User: A methionine near the end of this target, a DUF1652 domain-containing protein from the Pseudomonas syringae group, sits between the two chains of an antibody Fv. What surrounds it?

Target: MYSKPDLQRILETAFSPSRCECVMAANDTFSVKLLNPESGDLQLYVTGMPLSELSTSRSIARLVLSLKEQRDLMGQMELSMKRLG

Starting Fv: VH: QVQLVQSGAEVKKPGSSVKVSCKASGGSISDDLVSWVRQAPGQGLEWMGWILPSRNLQNYAQKFQGRVIITADESSNTAYMELNSLKSEDTAVYYCAKLPIKEHKDKDGLTFSGMDIWGQGTMVTVSS VL: DIVLTQTPLSLPVSLGDQASISCRSSQSLVNSNGNNFLHWYLQKPGQSPKLLIYKASNRASGVPDRFSGSGSGTDFTLKISRVEAEDLGVYFCSQMFSVSTLTFGAGTKLELK

In silico complex, binder last:
Amino acid sequence: MYSKPDLQRILETAFSPSRCECVMAANDTFSVKLLNPESGDLQLYVTGMPLSELSTSRSIARLVLSLKEQRDLMGQMELSMKRLG
Amino acid sequence: QVQLVQSGAEVKKPGSSVKVSCKASGGSISDDLVSWVRQAPGQGLEWMGWILPSRNLQNYAQKFQGRVIITADESSNTAYMELNSLKSEDTAVYYCAKLPIKEHKDKDGLTFSGMDIWGQGTMVTVSS
Amino acid sequence: DIVLTQTPLSLPVSLGDQASISCRSSQSLVNSNGNNFLHWYLQKPGQSPKLLIYKASNRASGVPDRFSGSGSGTDFTLKISRVEAEDLGVYFCSQMFSVSTLTFGAGTKLELK
């Protein structure tokens, strides 16, 4: 099992090039905020995830992949809106 | 023609939760954004968040992060908004609204043109 | 956050008057294609909001041509050429320049003198 500081470090390095701000809450939940590294614009913000999703290397990898897919879809919608209106 | 029908008025105590439903007829909500907007008595409109049901993708206004959960059940063509840890300042009419996504195949993109269909509103009163 | 400032907050009129409502954005709402992500809604007394104008100048289906929207970037105007009784209510501007945020102006109440 990973420590909370180790989990924070893993998550904060997992989303390159996005900057990741994560918070480990006292109620055994966590949040992830993904930001554009140049502009600082918000790309994705998910709160209230159970800390149990970070219990194994496999569950962490699944979570990271899922959050990347959500970020990418939000980004695709955003670019389409700005390009086409 | 699409219509959105919301669940009935609710009276809640502080600290409790409320879950408002928004059922669509005459068309699917699966591929459009379903947005939630509230209006306190005598006040303006306040956006709470949206869901894209076909992708189970939610987005929330920062003010409501951590207290609001927006979900959808595509099989019943129904969206839901749950607001937790209610306070007296949460007393408001809660609206769902459809925000169509239009695909432009010739330009390979999507566009949005405002919230065109609104539910009738659900009054939620939070009092001790 | 993008702040929308509506003026006036209250607009007393007589039927048949021309009315003009302003919405100013703290940031530009125009994209590279010239589309403005500014919309107008009318909420009549006791009713849900109804979309009037989308993308600054386009009338929604069923909206009479006495309603017109104009402006670009940060300054937008809704005009009613001849106010009718059914036009009374509160007008809101709204923006969705980013899919991640949607905001409203405070509203302009169109009411009889």
């Amino acid at each position: 099992m990973y420590s909370k500081p180790d989990l924070q470090r893993i998550l904060e390095t997992a989303f390159s090039p996005s900057r990741c701000e994560c918070v480990m809450a006292a109620n055994d939940t966590f949040s992830v905020k993904l930001l554009n590294p140049e502009s600082g614009d918000l790309q994705l913000y998910v709160t209230g995830m159970p800390l149990s999703e970070l219990s194994t290397s496999r569950s962490i990898a699944r979570l990271v992949l899922s959050l990347k897919e959500q970020r990418d879809l939000m980004g695709q919608m955003e670019l389409s809106m700005k390009r086409l209106g | 023609q699409v219509q959105l029908v919301q669940s009935g008025a609710e009276v809640k105590k502080p600290g409790s939760s409320v879950k408002v439903s928004c059922k669509a007829s005459g068309g699917s909500i699966s591929d459009d954004l379903v947005s939630w907007v509230r209006q306190a008595p005598g006040q303006g409109l306040e956006w709470m968040g949206w869901i894209l049901p076909s992708r189970n993708l939610q987005n929330y206004a920062q003010k409501f992060q951590g207290r609001v959960i927006i979900t959808a059940d595509e099989s019943s063509n129904t969206a839901y908004m749950e607001l937790n840890s209610l306070k007296s300042e949460d007393t408001a009419v809660y609206y769902c609204a459809k925000l169509p996504i239009k695909e432009h195949k010739d330009k390979d993109g999507l566009t949005f043109s405002g919230m065109d269909i609104w539910g009738q509103g659900t009054m939620v009163t939070v009092s001790s | 956050d993008i702040v929308l400032t509506q003026t006036p907050l209250s607009l007393p009129v007589s039927l048949g008057d021309q009315a003009s409502i302003s919405c100013r954005s703290s940031q530009s709402l125009v994209n590279s294609n010239g589309n403005n992500f500014l919309h107008w809604y009318l909420q009549k007394p006791g009713q849900s909001p109804k979309l009037l104008i989308y993308k600054a100048s386009n009338r929604a289906s069923g909206v009479p041509d006495r309603f017109s929207g104009s402006g670009s970037g940060t300054d937008f105007t809704l005009k009613i050429s001849r106010v009718e009784a059914e036009d009374l209510g509160v007008y809101f501007c709204s923006q969705m320049f980013s899919v991640s945020t949607l905001t409203f102006g405070a509203g302009t109440k169109l009411e009889l003198k």

Model: That is Met81, which shares a helix face with Met74 and Met77. The site runs from a neighbouring strand, along this helix, to the tail at Leu84 and Gly85. All structures and binding effects here are predictions and may be mistaken. H: and L: mark the antibody's heavy and light chains, each numbered sequentially, and unprefixed residues are the target's.

User: What does H:L52G do in CDR-H2?

Model: The mutant ranks worse, so the parent sequence, the best design so far, stays. Neither leucine nor glycine holds a steady target contact here, but nearby H:Arg55 loses Leu73. The leucine may support the loop in a way that flexible glycine cannot.

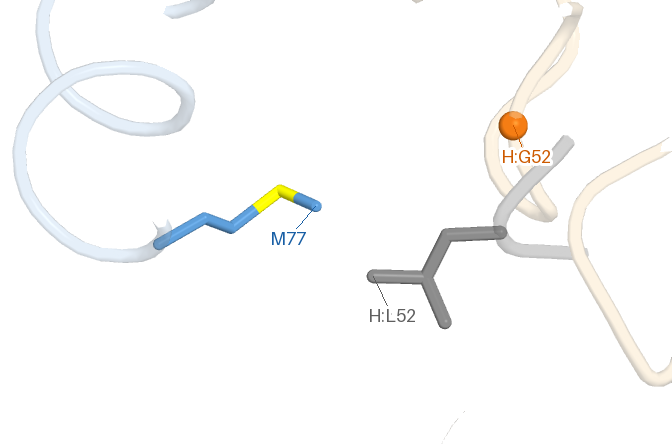
H:L52G near Met77, with the old side chain gray, the new residue orange and the target blue. Each close-up shows one of several predicted models, with close polar atoms joined by dashes; only those that persist from model to model count as bonds in the text.

User: And H:G109V, in CDR-H3?

Model: It ranks about the same and is not kept. Glycine only grazes Ser80 and Leu84, whereas valine rests against Leu84. However, H:Lys107 loses that same leucine, so one contact may simply replace another.

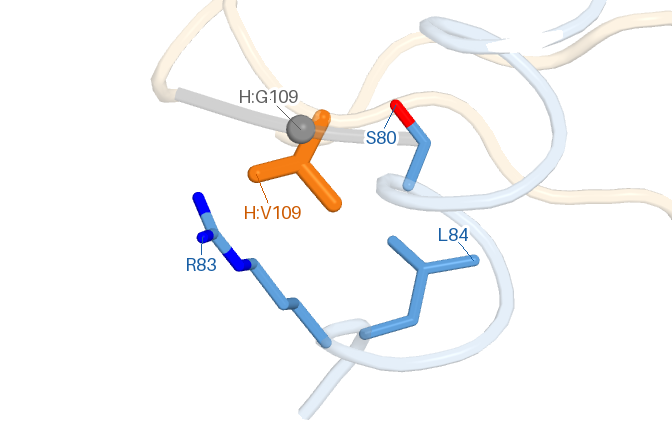
H:G109V beside Ser80, Arg83 and Leu84.

User: How does L:M96G in CDR-L3 fare?

Model: It is a better predicted binder and becomes the parent sequence. Methionine lies against Met81, which glycine hardly reaches, and the hydrogen bond from L:Ser98 to Glu78 also goes. Yet CDR-H3 gains: H:His104 meets Gly85, H:Thr111 trades Gly85 for Ser80, and the H:Asp108 backbone bonds to Gln76. Removing bulk may let the helix settle differently between the chains.

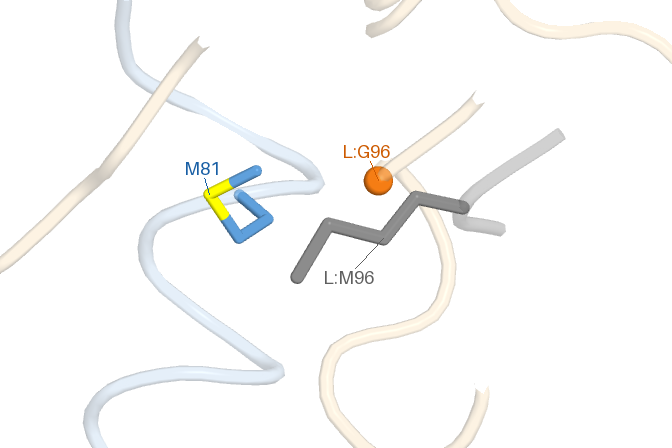
L:M96G beside Met81.

User: What about L:S32D, in CDR-L1?

Model: The ranking is essentially unchanged, and serine stays. Aspartate gives up serine's side-chain hydrogen bond to the Lys82 backbone and leans on that lysine instead, without forming a salt bridge. The bond between the two backbones persists.

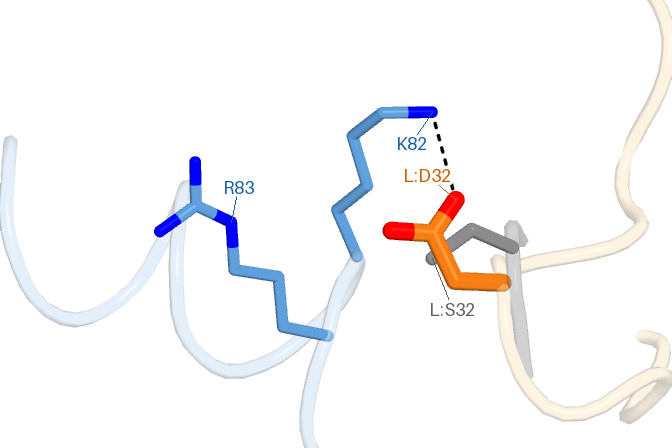
L:S32D with Lys82 and Arg83.

User: How about H:R55N+L:N33K, in CDR-H2 and CDR-L1?

Model: This mutant ranks better, and both mutations are carried forward. H:Arg55 lies against Leu73, while the asparagine bonds through its backbone to Gln70. L:Lys33, like the residue it replaces, only skims the tail. Elsewhere, H:Gln58 gains Val46 and a hydrogen bond to the Thr47 backbone, and framework H:Ile69 meets Thr47. A closer fit along the strand may be the benefit, though neither mutation can be credited alone.

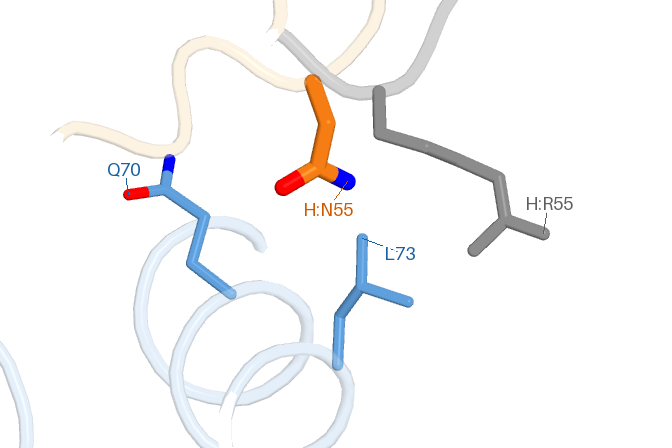
H:R55N with Gln70 and Leu73.

User: What happens with H:L33P in CDR-H1?

Model: It is a poorer predicted binder and is dropped. Leucine's faint contact with Met77 disappears, as does the bond from H:Asp108 to Gln76, although CDR-L3 regains bonds to Glu78. The contacts give no clear explanation; proline may strain the local backbone.

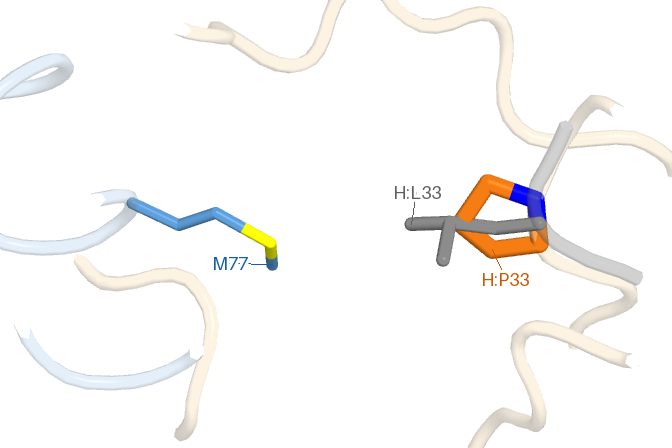
H:L33P near Met77.

User: And H:L52V+H:L57R, both in CDR-H2?

Model: The pair ranks far worse, with no reliable binding arrangement predicted. In the parent sequence, H:Leu52 just brushes Leu73, while H:Leu57 nestles among Gln70, Leu73 and Met74. A charged arginine probably suits that greasy patch badly, but the smaller valine may share the blame.

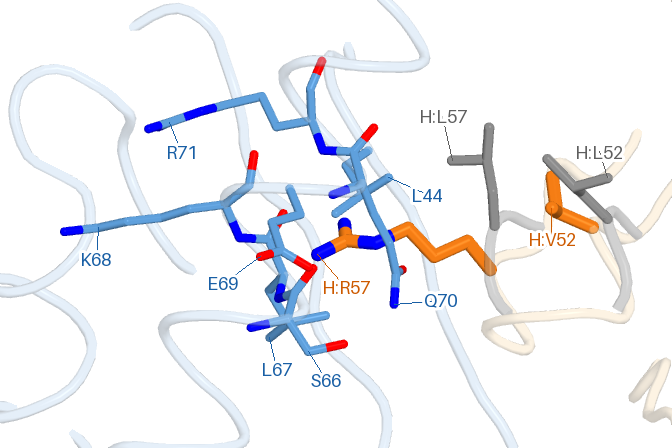
H:L52V+H:L57R laid onto the parent sequence's pose, with Leu44 and Ser66 through Arg71.

User: What does L:S100R do in CDR-L3?

Model: It ranks better and joins the parent sequence. Serine has no lasting target contact. Arginine forms a salt bridge with Glu78, hydrogen-bonds to the backbones of Leu42 and Gln43, and lies along Gln43, Met74 and Glu78. Its length and charged, hydrogen-donating tip appear to let it hold strand and helix together.

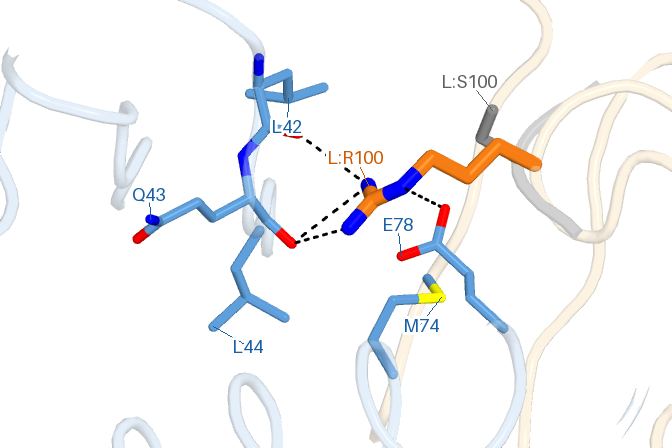
L:S100R among Leu42, Gln43, Leu44, Met74 and Glu78.

User: How does H:N59L in CDR-H2 compare?

Model: It is a far poorer predicted binder. Asparagine sits against Met74, but leucine, despite being more hydrophobic, scarcely reaches it. Neighbouring H:Gln58 also loses Val46 and its hydrogen bonds to Thr47, suggesting that the substitution shifts this stretch away from the target.

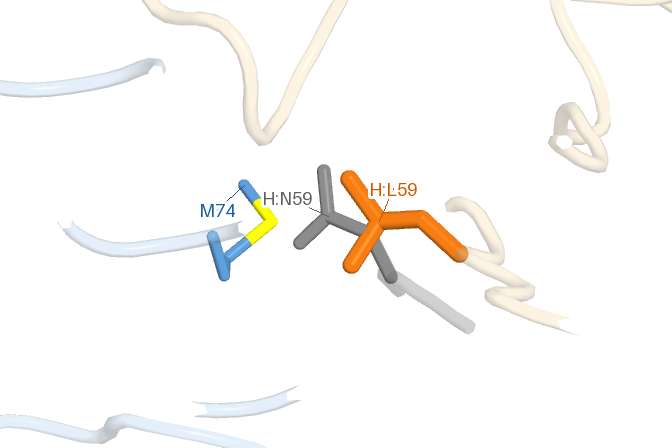
H:N59L beside Met74.

User: What about H:L57N+H:F112R, in CDR-H2 and CDR-H3?

Model: This mutant ranks far worse and yields no dependable model of the complex. It removes both the leucine on Gln70, Leu73 and Met74 and the aromatic ring covering Met77 and Met81. Polar replacements probably fit this hydrophobic face poorly, though their separate costs are unknown.

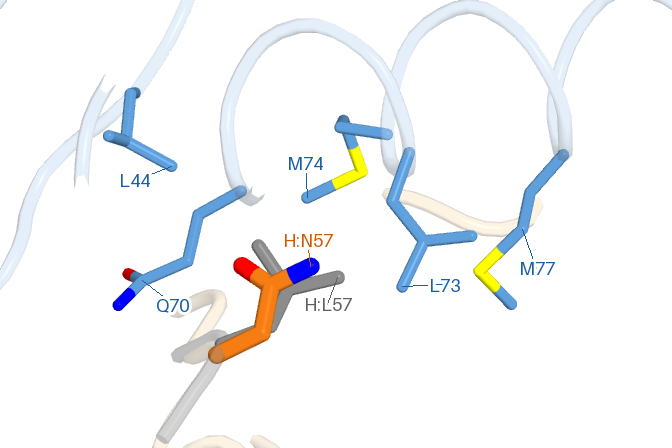
H:L57N laid onto the parent sequence's pose, with Leu44, Gln70, Leu73, Met74 and Met77.

User: And L:R100L, back in CDR-L3?

Model: Far worse is how it ranks, and its placement on the target becomes uncertain. Leucine can supply neither the salt bridge to Glu78 nor the side-chain hydrogen bonds to Leu42 and Gln43. Together with the serine comparison, this suggests that the position rewards arginine's reach and polar tip more than bulk alone.

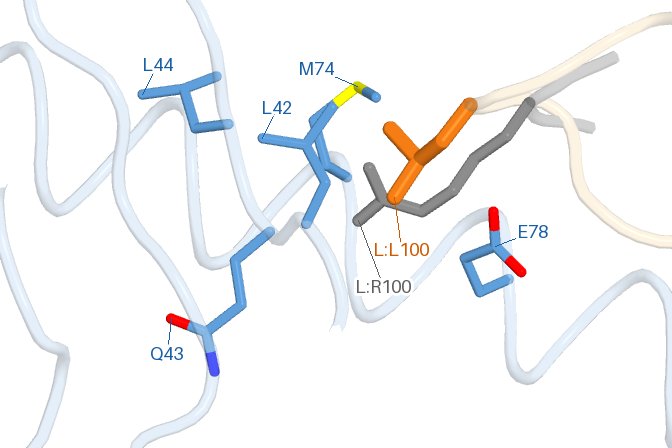
L:R100L with Leu42, Gln43, Leu44, Met74 and Glu78.

User: What comes of H:L110P+L:F37K, in CDR-H3 and CDR-L1?

Model: It ranks level with the parent sequence, which stays. Proline keeps Leu73 but loses Met77 and the backbone bond to Ser80, which H:Gly109 takes over. Lysine still touches Met81, presumably through its hydrocarbon stem, but loses Gly85. Both mutations may be tolerated, or their effects may cancel.

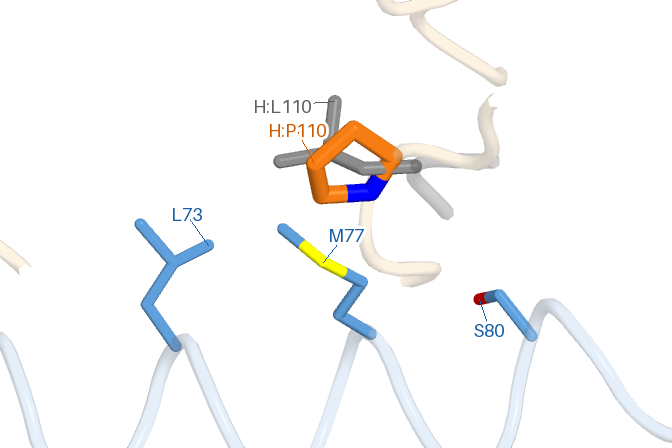
H:L110P with Leu73, Met77 and Ser80.

User: How does H:L57E in CDR-H2 fare?

Model: It is a much poorer predicted binder, with no trustworthy arrangement on the target. Here the leucine against Gln70, Leu73 and Met74 is the only residue changed, so the loss belongs to this position. Burying a carboxylate there is probably costly, and a need for nonpolar contact would also fit the arginine and asparagine mutants.

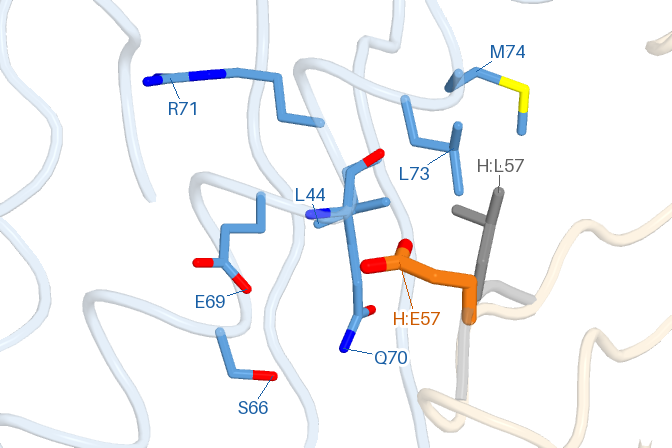
H:L57E laid onto the parent sequence's pose, with Leu44, Ser66, Glu69, Gln70, Arg71, Leu73 and Met74.

User: And L:F37W, in CDR-L1?

Model: The ranking hardly moves, so phenylalanine remains. Tryptophan keeps Met81 and Gly85 and adds a hydrogen bond to the Met81 backbone. Meanwhile H:Phe112 loses Met81 and H:Thr111 loses Leu84 and Gly85, so the larger ring may gain at the expense of CDR-H3.

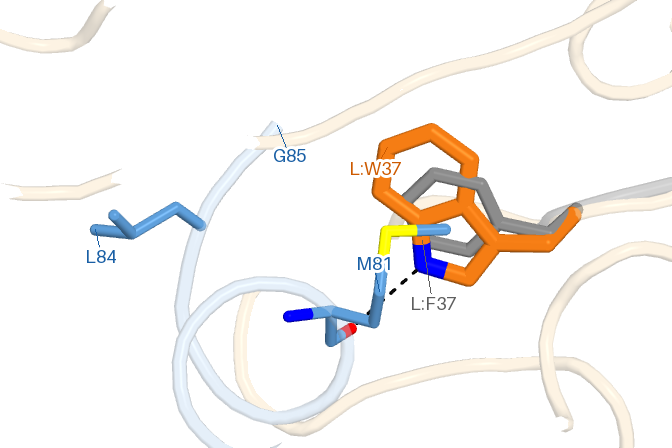
L:F37W with Met81, Leu84 and Gly85.

User: What about L:N31E+L:V99W, in CDR-L1 and CDR-L3?

Model: Together they rank far worse. L:Asn31 hydrogen-bonds to the backbones of Met81 and Leu84 and touches Lys82, whereas glutamate only brushes Met81, plausibly because it cannot donate to backbone carbonyls. Tryptophan keeps valine's contacts with Met77 and Met81 but loses Glu78, and H:His104 lets go of the tail. Either mutation could be responsible.

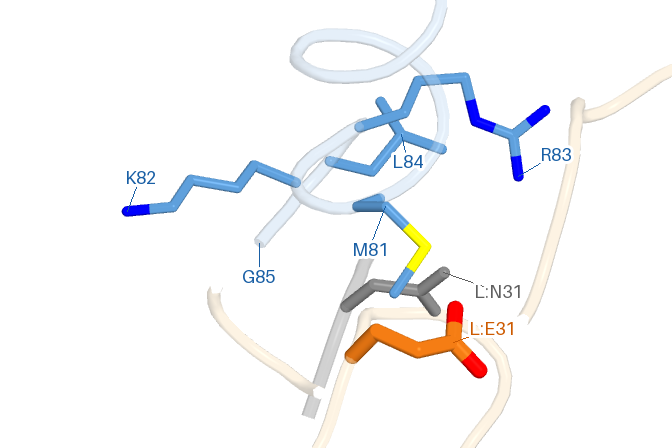
L:N31E with Met81, Lys82, Arg83, Leu84 and Gly85.

User: How about H:K102A+L:K55Y, in CDR-H3 and CDR-L2?

Model: The result is a poorer predicted binder. Both lysines lie just within reach of Gly85, and neither replacement holds a steady contact. H:His104 loses the tail, and H:Asn59 loses Met74. Positive charge near the carboxylate that ends the target chain may help, but neither lysine is tested alone.

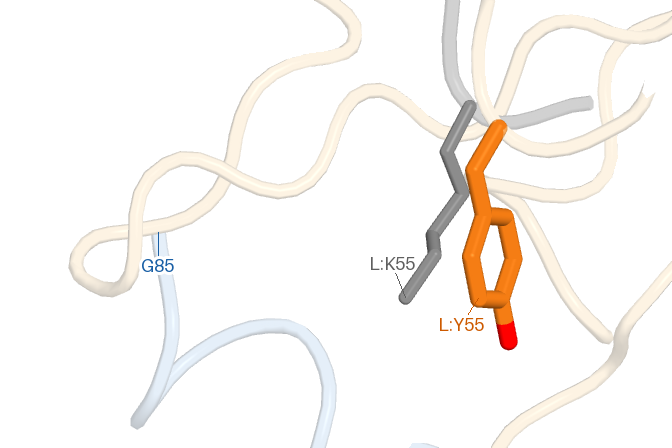
L:K55Y near Gly85.

User: What does L:S32A do in CDR-L1?

Model: It is a comparable predicted binder and is not adopted. Alanine lacks serine's hydroxyl bond to the Lys82 backbone but retains the bond between backbones. As with aspartate, the main chain seems to matter more than the side chain.

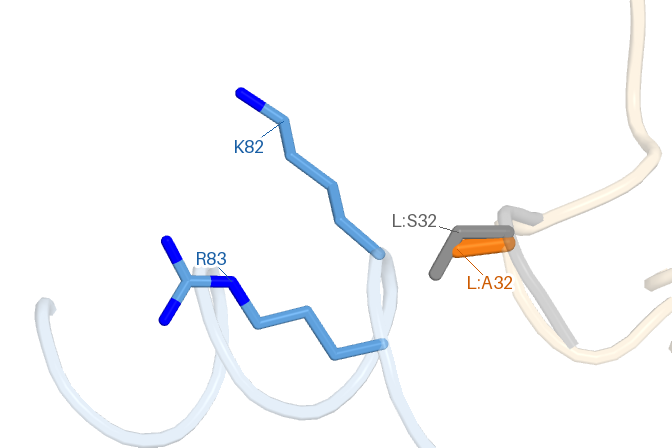
L:S32A with Lys82 and Arg83.

User: Which design comes out best overall?

Model: The one carrying H:R55N+L:N33K+L:M96G+L:S100R. It ranks far better than the start, and its interface is predicted with confidence.

Final Fv: VH: QVQLVQSGAEVKKPGSSVKVSCKASGGSISDDLVSWVRQAPGQGLEWMGWILPSNNLQNYAQKFQGRVIITADESSNTAYMELNSLKSEDTAVYYCAKLPIKEHKDKDGLTFSGMDIWGQGTMVTVSS VL: DIVLTQTPLSLPVSLGDQASISCRSSQSLVNSKGNNFLHWYLQKPGQSPKLLIYKASNRASGVPDRFSGSGSGTDFTLKISRVEAEDLGVYFCSQGFSVRTLTFGAGTKLELK

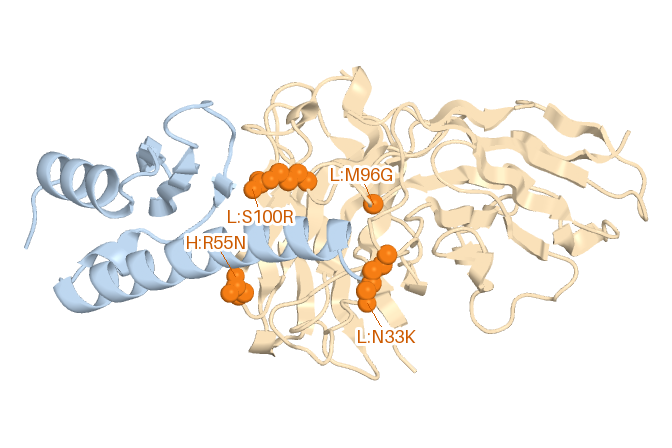
The whole final complex, with the target pale blue, the antibody pale orange and the side chains that differ from the start as orange spheres.

User: What does this target want from a binder?

Model: The predictions favor nonpolar cover for the helix face formed by Leu73, Met74, Met77 and Met81. H:Leu57 has the clearest support, with H:Trp50, H:Phe112 and L:Val99 completing the cover. Beside that face, they favor arginine at L:100 to reach Glu78 and the Leu42 and Gln43 backbones, and glycine over methionine at L:96.

They also favor keeping H:Asn59 on Met74, with H:Gln58 beside it bonding to Thr47. The pairing of H:Asn55 with L:Lys33 is supported only jointly. At the tail, a hydrogen-bond donor at L:31 and the lysines at H:102 and L:55 look useful, though that evidence also comes from double mutants. L:32, L:37 and H:109 accept the substitutions tried without gaining from them.

The changes to avoid are charged or polar residues at H:57, leucine at H:59 or L:100, glycine at H:52 and proline at H:33. Even those last two positions, which have little direct contact with the target, affect predicted binding.